# Design review: a minibinder against a DUF1800 protein

The target was a DUF1800 domain-containing protein from a Flavobacteriales bacterium.

Target sequence: MALIVLLLVAPGCRPEPDVSFELQGLEVTPGFATKDRLKTNEQWVAIVHTNLFQAGMPANDLYNAARVFESIGDQSIAREVLLSNFFNQPDLDLLTREEMLEDLDAFIDETYLRFYTRFPTQAERTFVREFVLNNPGMTPELVYMSFSLSDEYRYY

Starting binder sequence: MSFKFRFLYSRDKREKKIARIVIFIQRDQMKKGRGKISEEELKDIVKRFVKDNPDIFDDDGDDDDDFDIDEEDIEVIVYLILMYRLADFLS

This is the structural model for those sequences.
């Protein structure tokens, strides 16, 4: 077991340079094709703000957010702090859980388009649908927070 | 719905305790392969954890033990764990 894992890590790591671009052509969704480019902190903040408030982030607020990234040091923690601030703002206007459930598959599809600029696969849609249905505490706010913190969202 | 929690770096000692409990339980549940338990089962696990560990993650241990994790706090802990579970799937 351990020897096989070591072999896969050391010699099995091809720098898979050749297939990513060609698979992009097969996957008509732009978001999937850009998973190899990390958002800068300012890009992440600005895009999250747009996805939550449907409005551009004022330059002064972006400047203040950049200061949070610089002062905290741990970038994942800085992102969580900024998200908490956004979700506590009174002008955030999201669906209620009841409204989300009126057409949950549409909500899931719109969320994937909003955050990932692609549709979910059927497996992804099924998982998220069942997750929301089986967990009454999942609100649209918490779903958006989950998407904002996901690894895929960190990439284009 | 009001989204009134802060992550690990809150100045509020109660919020810090809650955040540490969330991370501990989430990591423990994932290590045990229990990422699919129901919200009700998770709530029972959180309740039992809090009952069995009333002083866990208190900074000084002696000076700041004048608050208890209440039912609203338990719901927040559960909701945050659920949020992290979904984020983990999306990763």

All structures and binding effects described here were predicted by computation, and none is an experimental result.

## 1. Positions 3 and 39

Swapping binder phenylalanine 3 to tyrosine and glutamate 39 to lysine made the modelled interaction much weaker than in the starting design, which remained the parent sequence. Phe3 had rested on target Leu142 and Met145, while Glu39 had touched target Asn135 and hydrogen-bonded to the Gly137 backbone. The binder shifted, and neither replacement held a steady contact, so either swap could have been responsible.

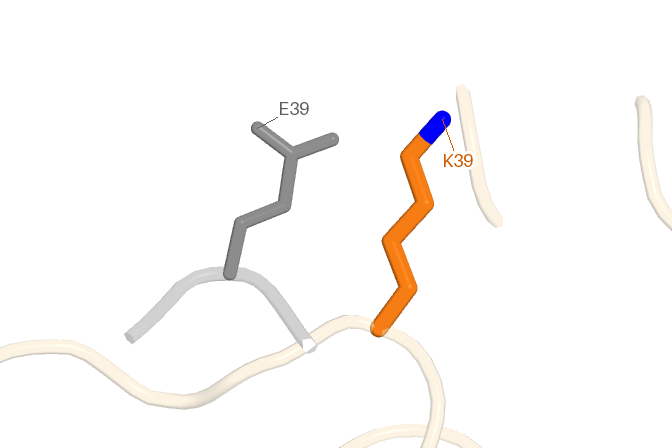
Glutamate 39 to lysine, with the old binder laid onto the new pose, the old side chain gray and the new orange; target residues, blue in other close-ups, are too distant to appear. Throughout, dashed lines are the polar contacts of just the one model drawn; some don't hold up in repeat predictions, and the text doesn't count them.

## 2. Positions 39, 85 and 86

This candidate changed binder glutamate 39 to glutamine, arginine 85 to asparagine and leucine 86 to phenylalanine. It ranked far lower and was dropped. In the parent sequence, Arg85 and Leu86 both met target Phe131, with Leu86 also reaching target Val143 and Ser146. A rigid ring may have crowded that site, but the candidate could not be placed reliably, leaving its contacts unknown.

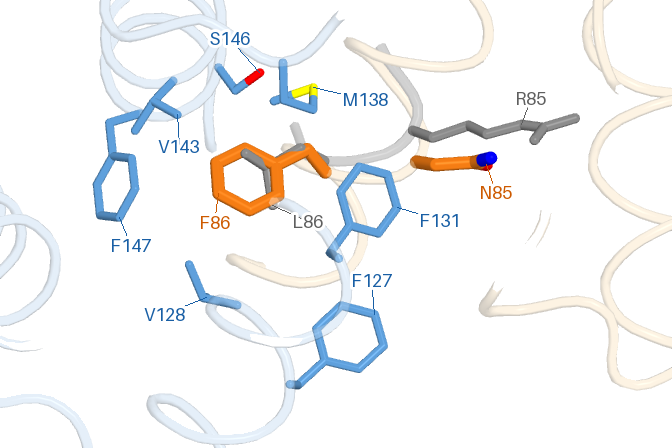
Leucine 86 to phenylalanine and arginine 85 to asparagine, near target Phe127, Phe131 and Val143.

## 3. Positions 7 and 39

With binder phenylalanine 7 swapped to tyrosine and glutamate 39 to aspartate, predicted affinity fell sharply, and the parent sequence stayed. Phe7 had lain against target Ser84. Aspartate keeps the charge of Glu39 but is one carbon shorter, and perhaps could not reach the target's Gly137 backbone. No dependable model of the complex emerged to check this.

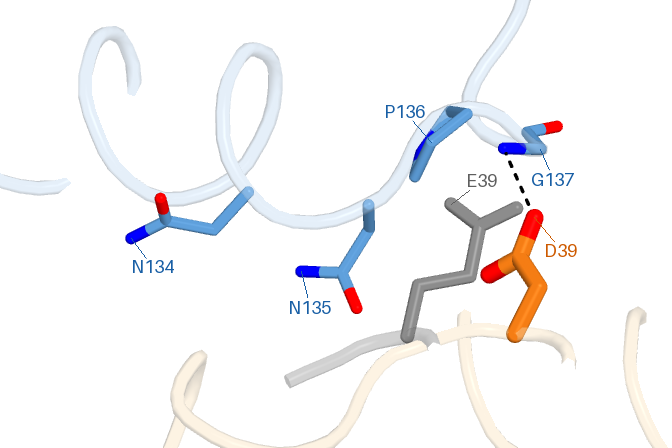
Glutamate 39 to aspartate, beside target Asn135, Pro136 and Gly137.

## 4. Positions 39 and 86

Binder glutamate 39 to lysine, paired with leucine 86 to valine, came out far behind in the prediction and was discarded. The binding arrangement became uncertain. Lysine cannot accept a backbone hydrogen bond from target Gly137 as glutamate can. Valine is shorter than leucine and less suited to a helix, so it may also have covered target Phe131 and Val143 poorly.

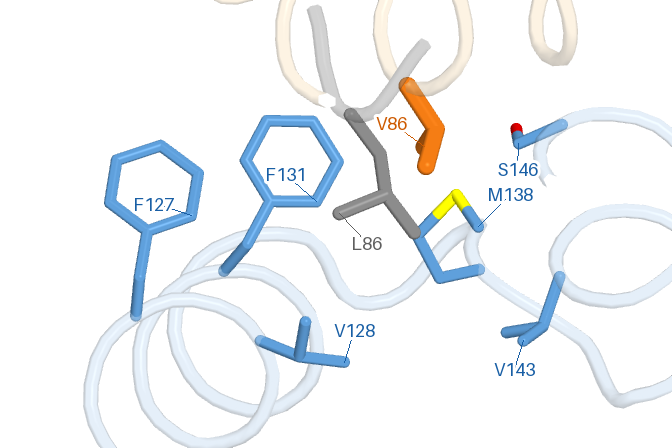
Leucine 86 to valine, facing target Phe131, Val143 and Ser146.

## 5. Positions 38 and 39

Changing binder serine 38 to aspartate and glutamate 39 to phenylalanine gave a candidate that was inferior by the score and was not kept. Ser38 had made no lasting contact, and Asp38 only grazed target Asn135. Phe39 leaned on target Pro136 and hydrogen-bonded through its backbone to Asn135, which apparently did not make up for the lost bond to Gly137. Elsewhere, binder Phe5 gained a backbone hydrogen bond to target Asn88, and binder Tyr9 moved from target Ile77 to Val81.

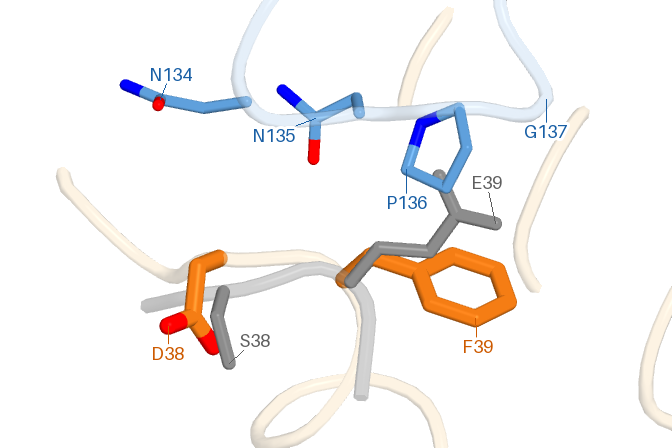
Glutamate 39 to phenylalanine and serine 38 to aspartate, beside target Asn135, Pro136 and Gly137.

## 6. Positions 84 and 86

The swaps were binder tyrosine 84 to leucine and leucine 86 to phenylalanine. The modelled interaction got much weaker, so neither was retained. Leucine cannot form the side-chain hydrogen bond that Tyr84 had made to target Glu80, and Phe86 may have fitted badly between target Phe131 and Val143. Without a trustworthy structure, both explanations remained tentative.

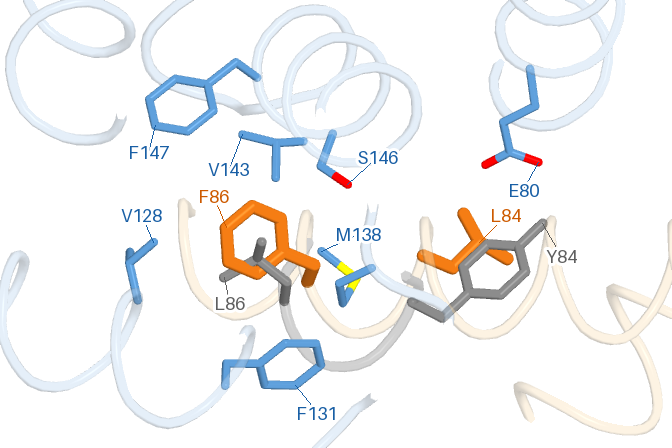
Leucine 86 to phenylalanine and tyrosine 84 to leucine, with target Glu80, Phe131 and Val143.

## 7. Positions 3, 39 and 84

Binder phenylalanine 3 to leucine, glutamate 39 to lysine and tyrosine 84 to methionine together ranked far lower, leaving the parent sequence in place. The swaps removed a ring that had covered target Leu142 and Met145, along with the hydrogen-bond partners of target Gly137 and Glu80. The prediction settled on no clear placement, and the three effects could not be separated.

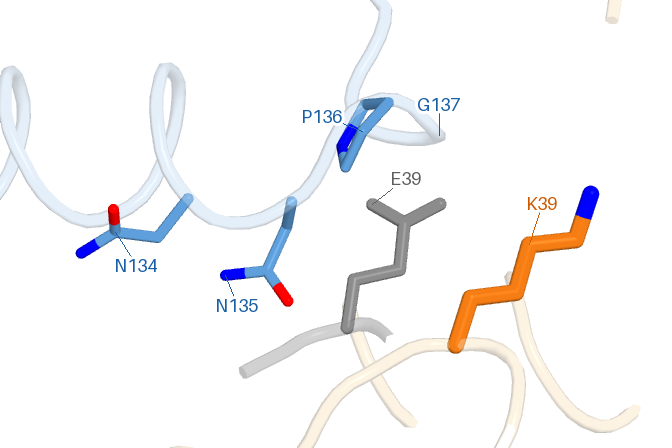
Glutamate 39 to lysine, near target Asn135, Pro136 and Gly137.

## 8. Positions 60 and 87

After swaps of binder aspartate 60 to alanine and alanine 87 to valine, predicted affinity rose, and this candidate became the parent sequence. Ala87 had touched only target Ser146, whereas the larger Val87 also reached hydrophobic Leu149. The pose shifted, and binder Phe89 picked up target Val128. Added nonpolar packing was a plausible cause, although position 60, which had no steady target contact before or after, could have helped indirectly.

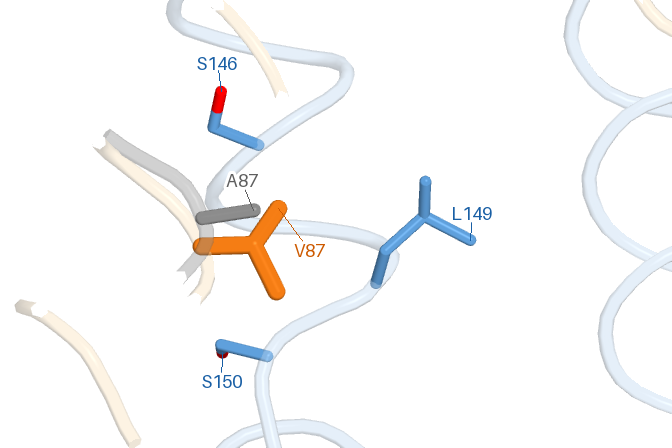
Alanine 87 to valine, against target Ser146, Leu149 and Ser150.

## 9. Positions 79 and 90

Binder tyrosine 79 to phenylalanine and leucine 90 to isoleucine made a candidate that was far inferior by the score and was set aside. Phe79 kept tyrosine's contact with target Leu142 but lost Gly137. Ile90 met the same target residues as leucine had: Ser146, Phe147 and Ser150. The binder moved, and its Phe89 left target Val128. These modest changes did not fully explain so large a drop.

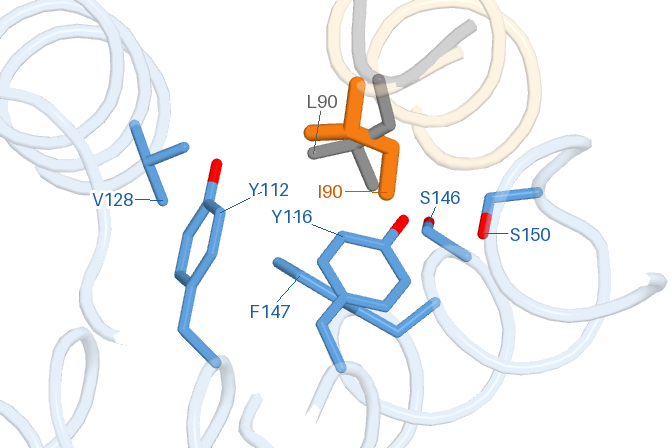
Leucine 90 to isoleucine, among target Val128, Ser146, Phe147 and Ser150.

## 10. Positions 4, 5 and 86

This candidate combined binder lysine 4 to glutamine, phenylalanine 5 to threonine and leucine 86 to tyrosine. Predicted affinity fell steeply, and the parent sequence stood. Lys4 had lacked a steady partner, but Phe5 had contacted target Ser84 and Met145. Losing that ring could have hurt, as could putting a bulky, polar-tipped one beside target Phe131 and Val143. The modelled complex was too uncertain to tell.

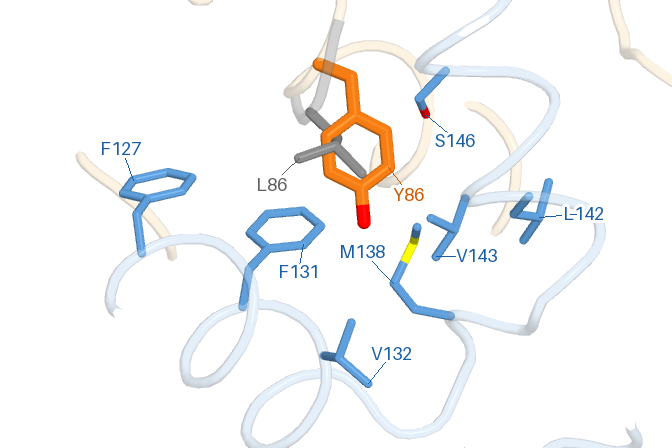
Leucine 86 to tyrosine, with the candidate laid onto the earlier pose near target Phe131, Val143 and Ser146.

## 11. Positions 9 and 39

Swapping binder tyrosine 9 to valine and glutamate 39 to glutamine left the ranking about level, and the parent sequence was retained. Val9 kept target Val81 but lost Ile72, and binder Tyr84 stopped resting against target Glu80. Gln39 gave up target Asn135 while preserving the Pro136 contact and the hydrogen bond to the Gly137 backbone. This suggested that position 39 did not need a negative charge.

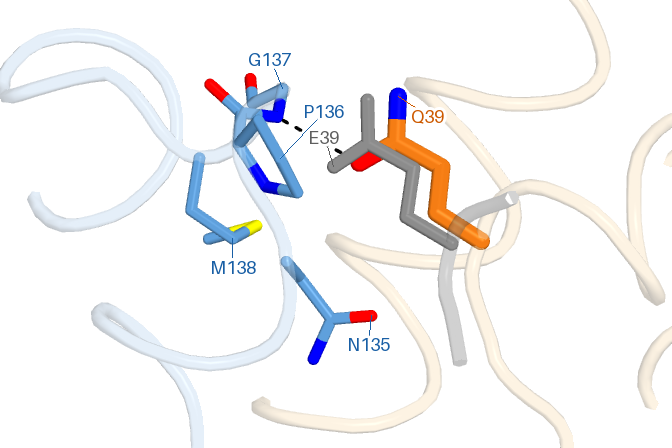
Glutamate 39 to glutamine, beside target Asn135, Pro136, Gly137 and Met138.

## 12. Positions 10, 39 and 79

Binder serine 10 to leucine, glutamate 39 to glutamine and tyrosine 79 to leucine came out ahead in the prediction, and all three entered the parent sequence. Gln39 held the bond to target Gly137, Leu79 covered target Gly137 and Leu142 as tyrosine had, and position 10 still made no steady contact. In the shifted pose, binder Leu80 met target Glu80 and binder Tyr9 left target Ile72. Better overall seating may have helped, but no single swap could be credited.

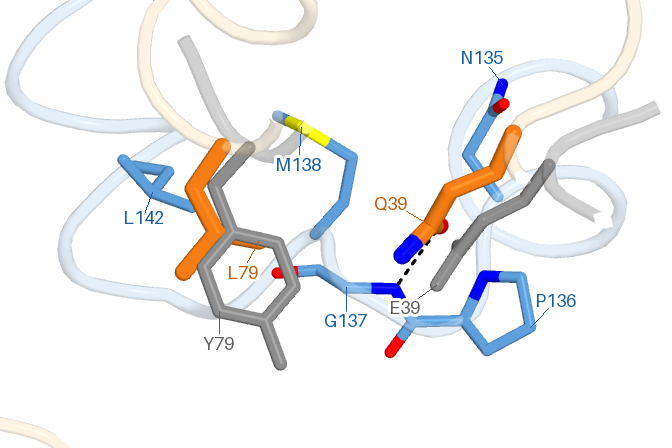
Glutamate 39 to glutamine and tyrosine 79 to leucine, around target Pro136, Gly137 and Leu142.

## 13. Positions 4 and 9

With binder lysine 4 changed to asparagine and tyrosine 9 to leucine, predicted affinity was essentially unchanged, and the swaps were not adopted. Asn4 lost lysine's faint contacts with target Asn88 and Gln89. Tyr9 had by now settled on target Val68, whereas Leu9 only brushed target Val81 and Asn85. Binder Phe3 and Met83 gained contact with target Leu142, possibly offsetting those losses.

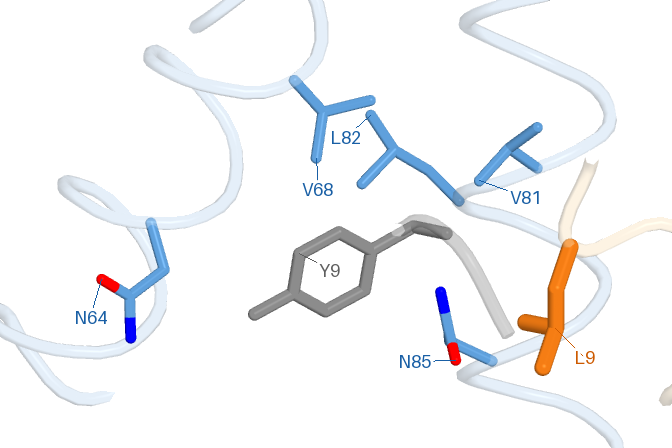
Tyrosine 9 to leucine, near target Val68, Val81 and Asn85.

## 14. Positions 19 and 91

The swaps were binder alanine 19 to histidine and serine 91 to asparagine. The modelled interaction got stronger, so both joined the parent sequence. Ala19 had touched target Ile77; His19 instead lay against target Glu80 and hydrogen-bonded to it, a natural pairing of a donor ring with a carboxylate. Asn91 kept serine's contact and hydrogen bond with target Asp151.

As the binder shifted, its Phe7 gained target Phe87, Asn88 and Glu141, while its Leu80 and Tyr84 no longer pressed against target Glu80. Histidine offered the more visible explanation, but it was never tested alone.

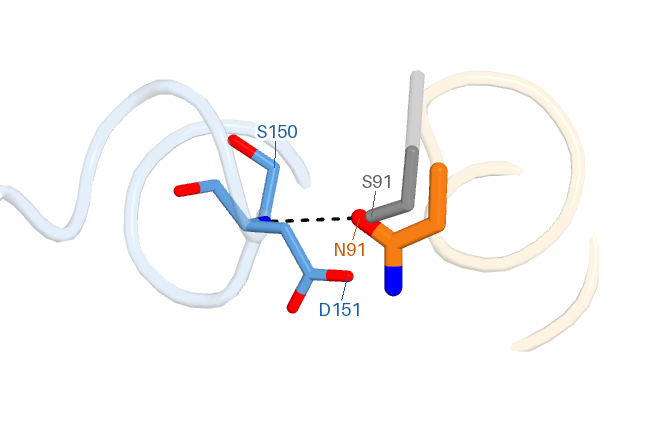
Serine 91 to asparagine, beside target Ser150 and Asp151.

## 15. Positions 83, 85 and 90

A candidate carrying binder methionine 83 to leucine, arginine 85 to valine and leucine 90 to tryptophan ranked far lower and was dropped. Leu83 retained target Met145 and Ser146 but lost Leu142, Leu149 and the backbone hydrogen bond to Ser146. Val85 still met target Phe131. Trp90 exchanged target Ser146 for Tyr112 and Val128, while binder Phe7 lost target Phe87 and Asn88. New contacts, including binder His19 with target Ile77, apparently could not compensate.

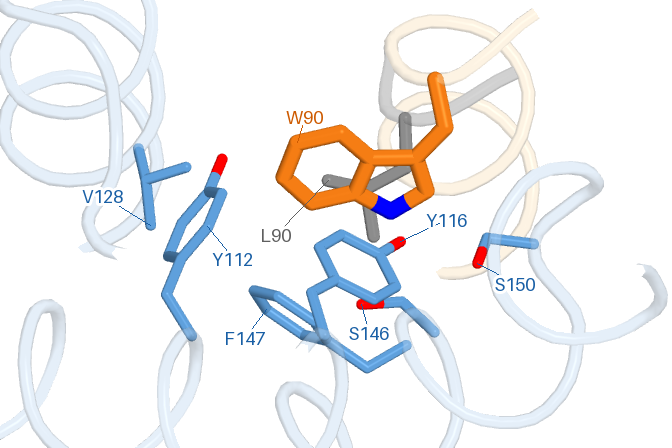
Leucine 90 to tryptophan, among target Tyr112, Val128, Phe147 and Ser150.

## 16. Positions 5 and 36

Binder phenylalanine 5 to leucine and lysine 36 to asparagine came out behind in the prediction, so the parent sequence stayed. Phe5 had rested on target Leu142, but Leu5 found no lasting partner, and position 36 had none in either form. The pose changed, taking binder Phe7 off target Ser84 and Phe87 and breaking its backbone bond to Asn88. The Phe5 ring may have helped to position this binder loop.

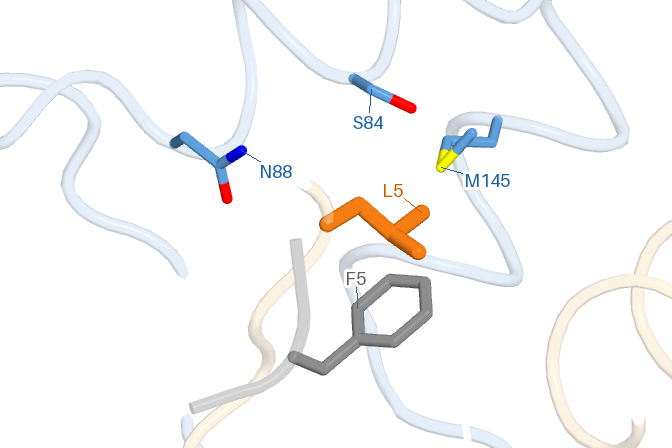
Phenylalanine 5 to leucine, with the old binder laid onto the new pose near target Ser84, Asn88 and Met145.

## 17. Positions 7 and 83

Changing binder phenylalanine 7 to proline and methionine 83 to isoleucine made the modelled interaction far weaker, and neither swap was kept. Phe7 had spanned target Ser84, Phe87, Asn88, Glu141, Leu142 and Met145. Proline, lacking both an aromatic ring and a backbone NH, held none of them, and neighbouring binder residues lost contacts as the pose moved. Ile83 preserved methionine's contacts except target Leu149, so the disrupted loop seemed the larger problem.

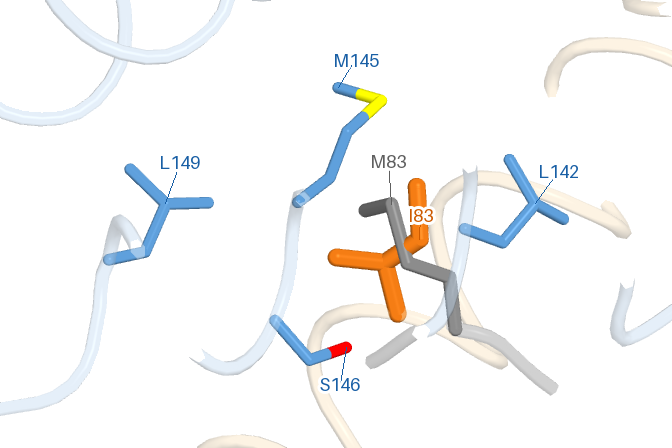
Methionine 83 to isoleucine, against target Leu142, Met145, Ser146 and Leu149.

## The resulting design and the target's preferences

Candidate 14 was the best overall and ranked far higher than the starting design. It carried serine 10 to leucine, alanine 19 to histidine, glutamate 39 to glutamine, aspartate 60 to alanine, tyrosine 79 to leucine, alanine 87 to valine and serine 91 to asparagine.

Final binder sequence: MSFKFRFLYLRDKREKKIHRIVIFIQRDQMKKGRGKISQEELKDIVKRFVKDNPDIFDDAGDDDDDFDIDEEDIEVIVLLILMYRLVDFLN

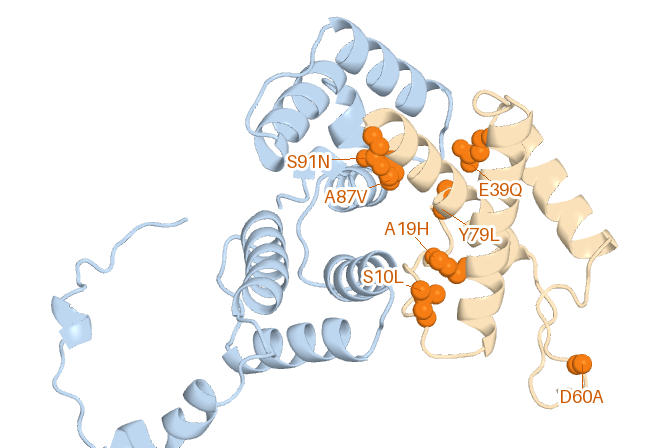
The final complex, with the target pale blue, the binder pale orange and side chains that differ from the start as orange spheres.

The predictions favored a largely aliphatic face on the binder's third helix. Its Leu79, Leu82, Met83, Leu86, Val87 and Leu90 covered the target surface around Phe131, Leu142, Ser146, Phe147 and Leu149, with binder Phe89 alongside on target Phe127 and Val128. In the binder's N-terminal loop they favored phenylalanine at positions 5 and 7, while position 9 tolerated smaller hydrophobic side chains.

Around this core, they favored hydrogen-bond partners: binder glutamine or glutamate at 39 for the target's Gly137 backbone, binder His19 and Tyr84 for target Glu80, and binder asparagine or serine at 91 for the target's Asp151 backbone.

The binder swaps to avoid were lysine, aspartate or phenylalanine at 39, aromatic residues or valine at 86, proline at 7, and the tested replacements for Phe5, Met83, Tyr84 and Leu90. Each came with other swaps, so these cautions were inferences, best supported where the pattern recurred most, at positions 39 and 86.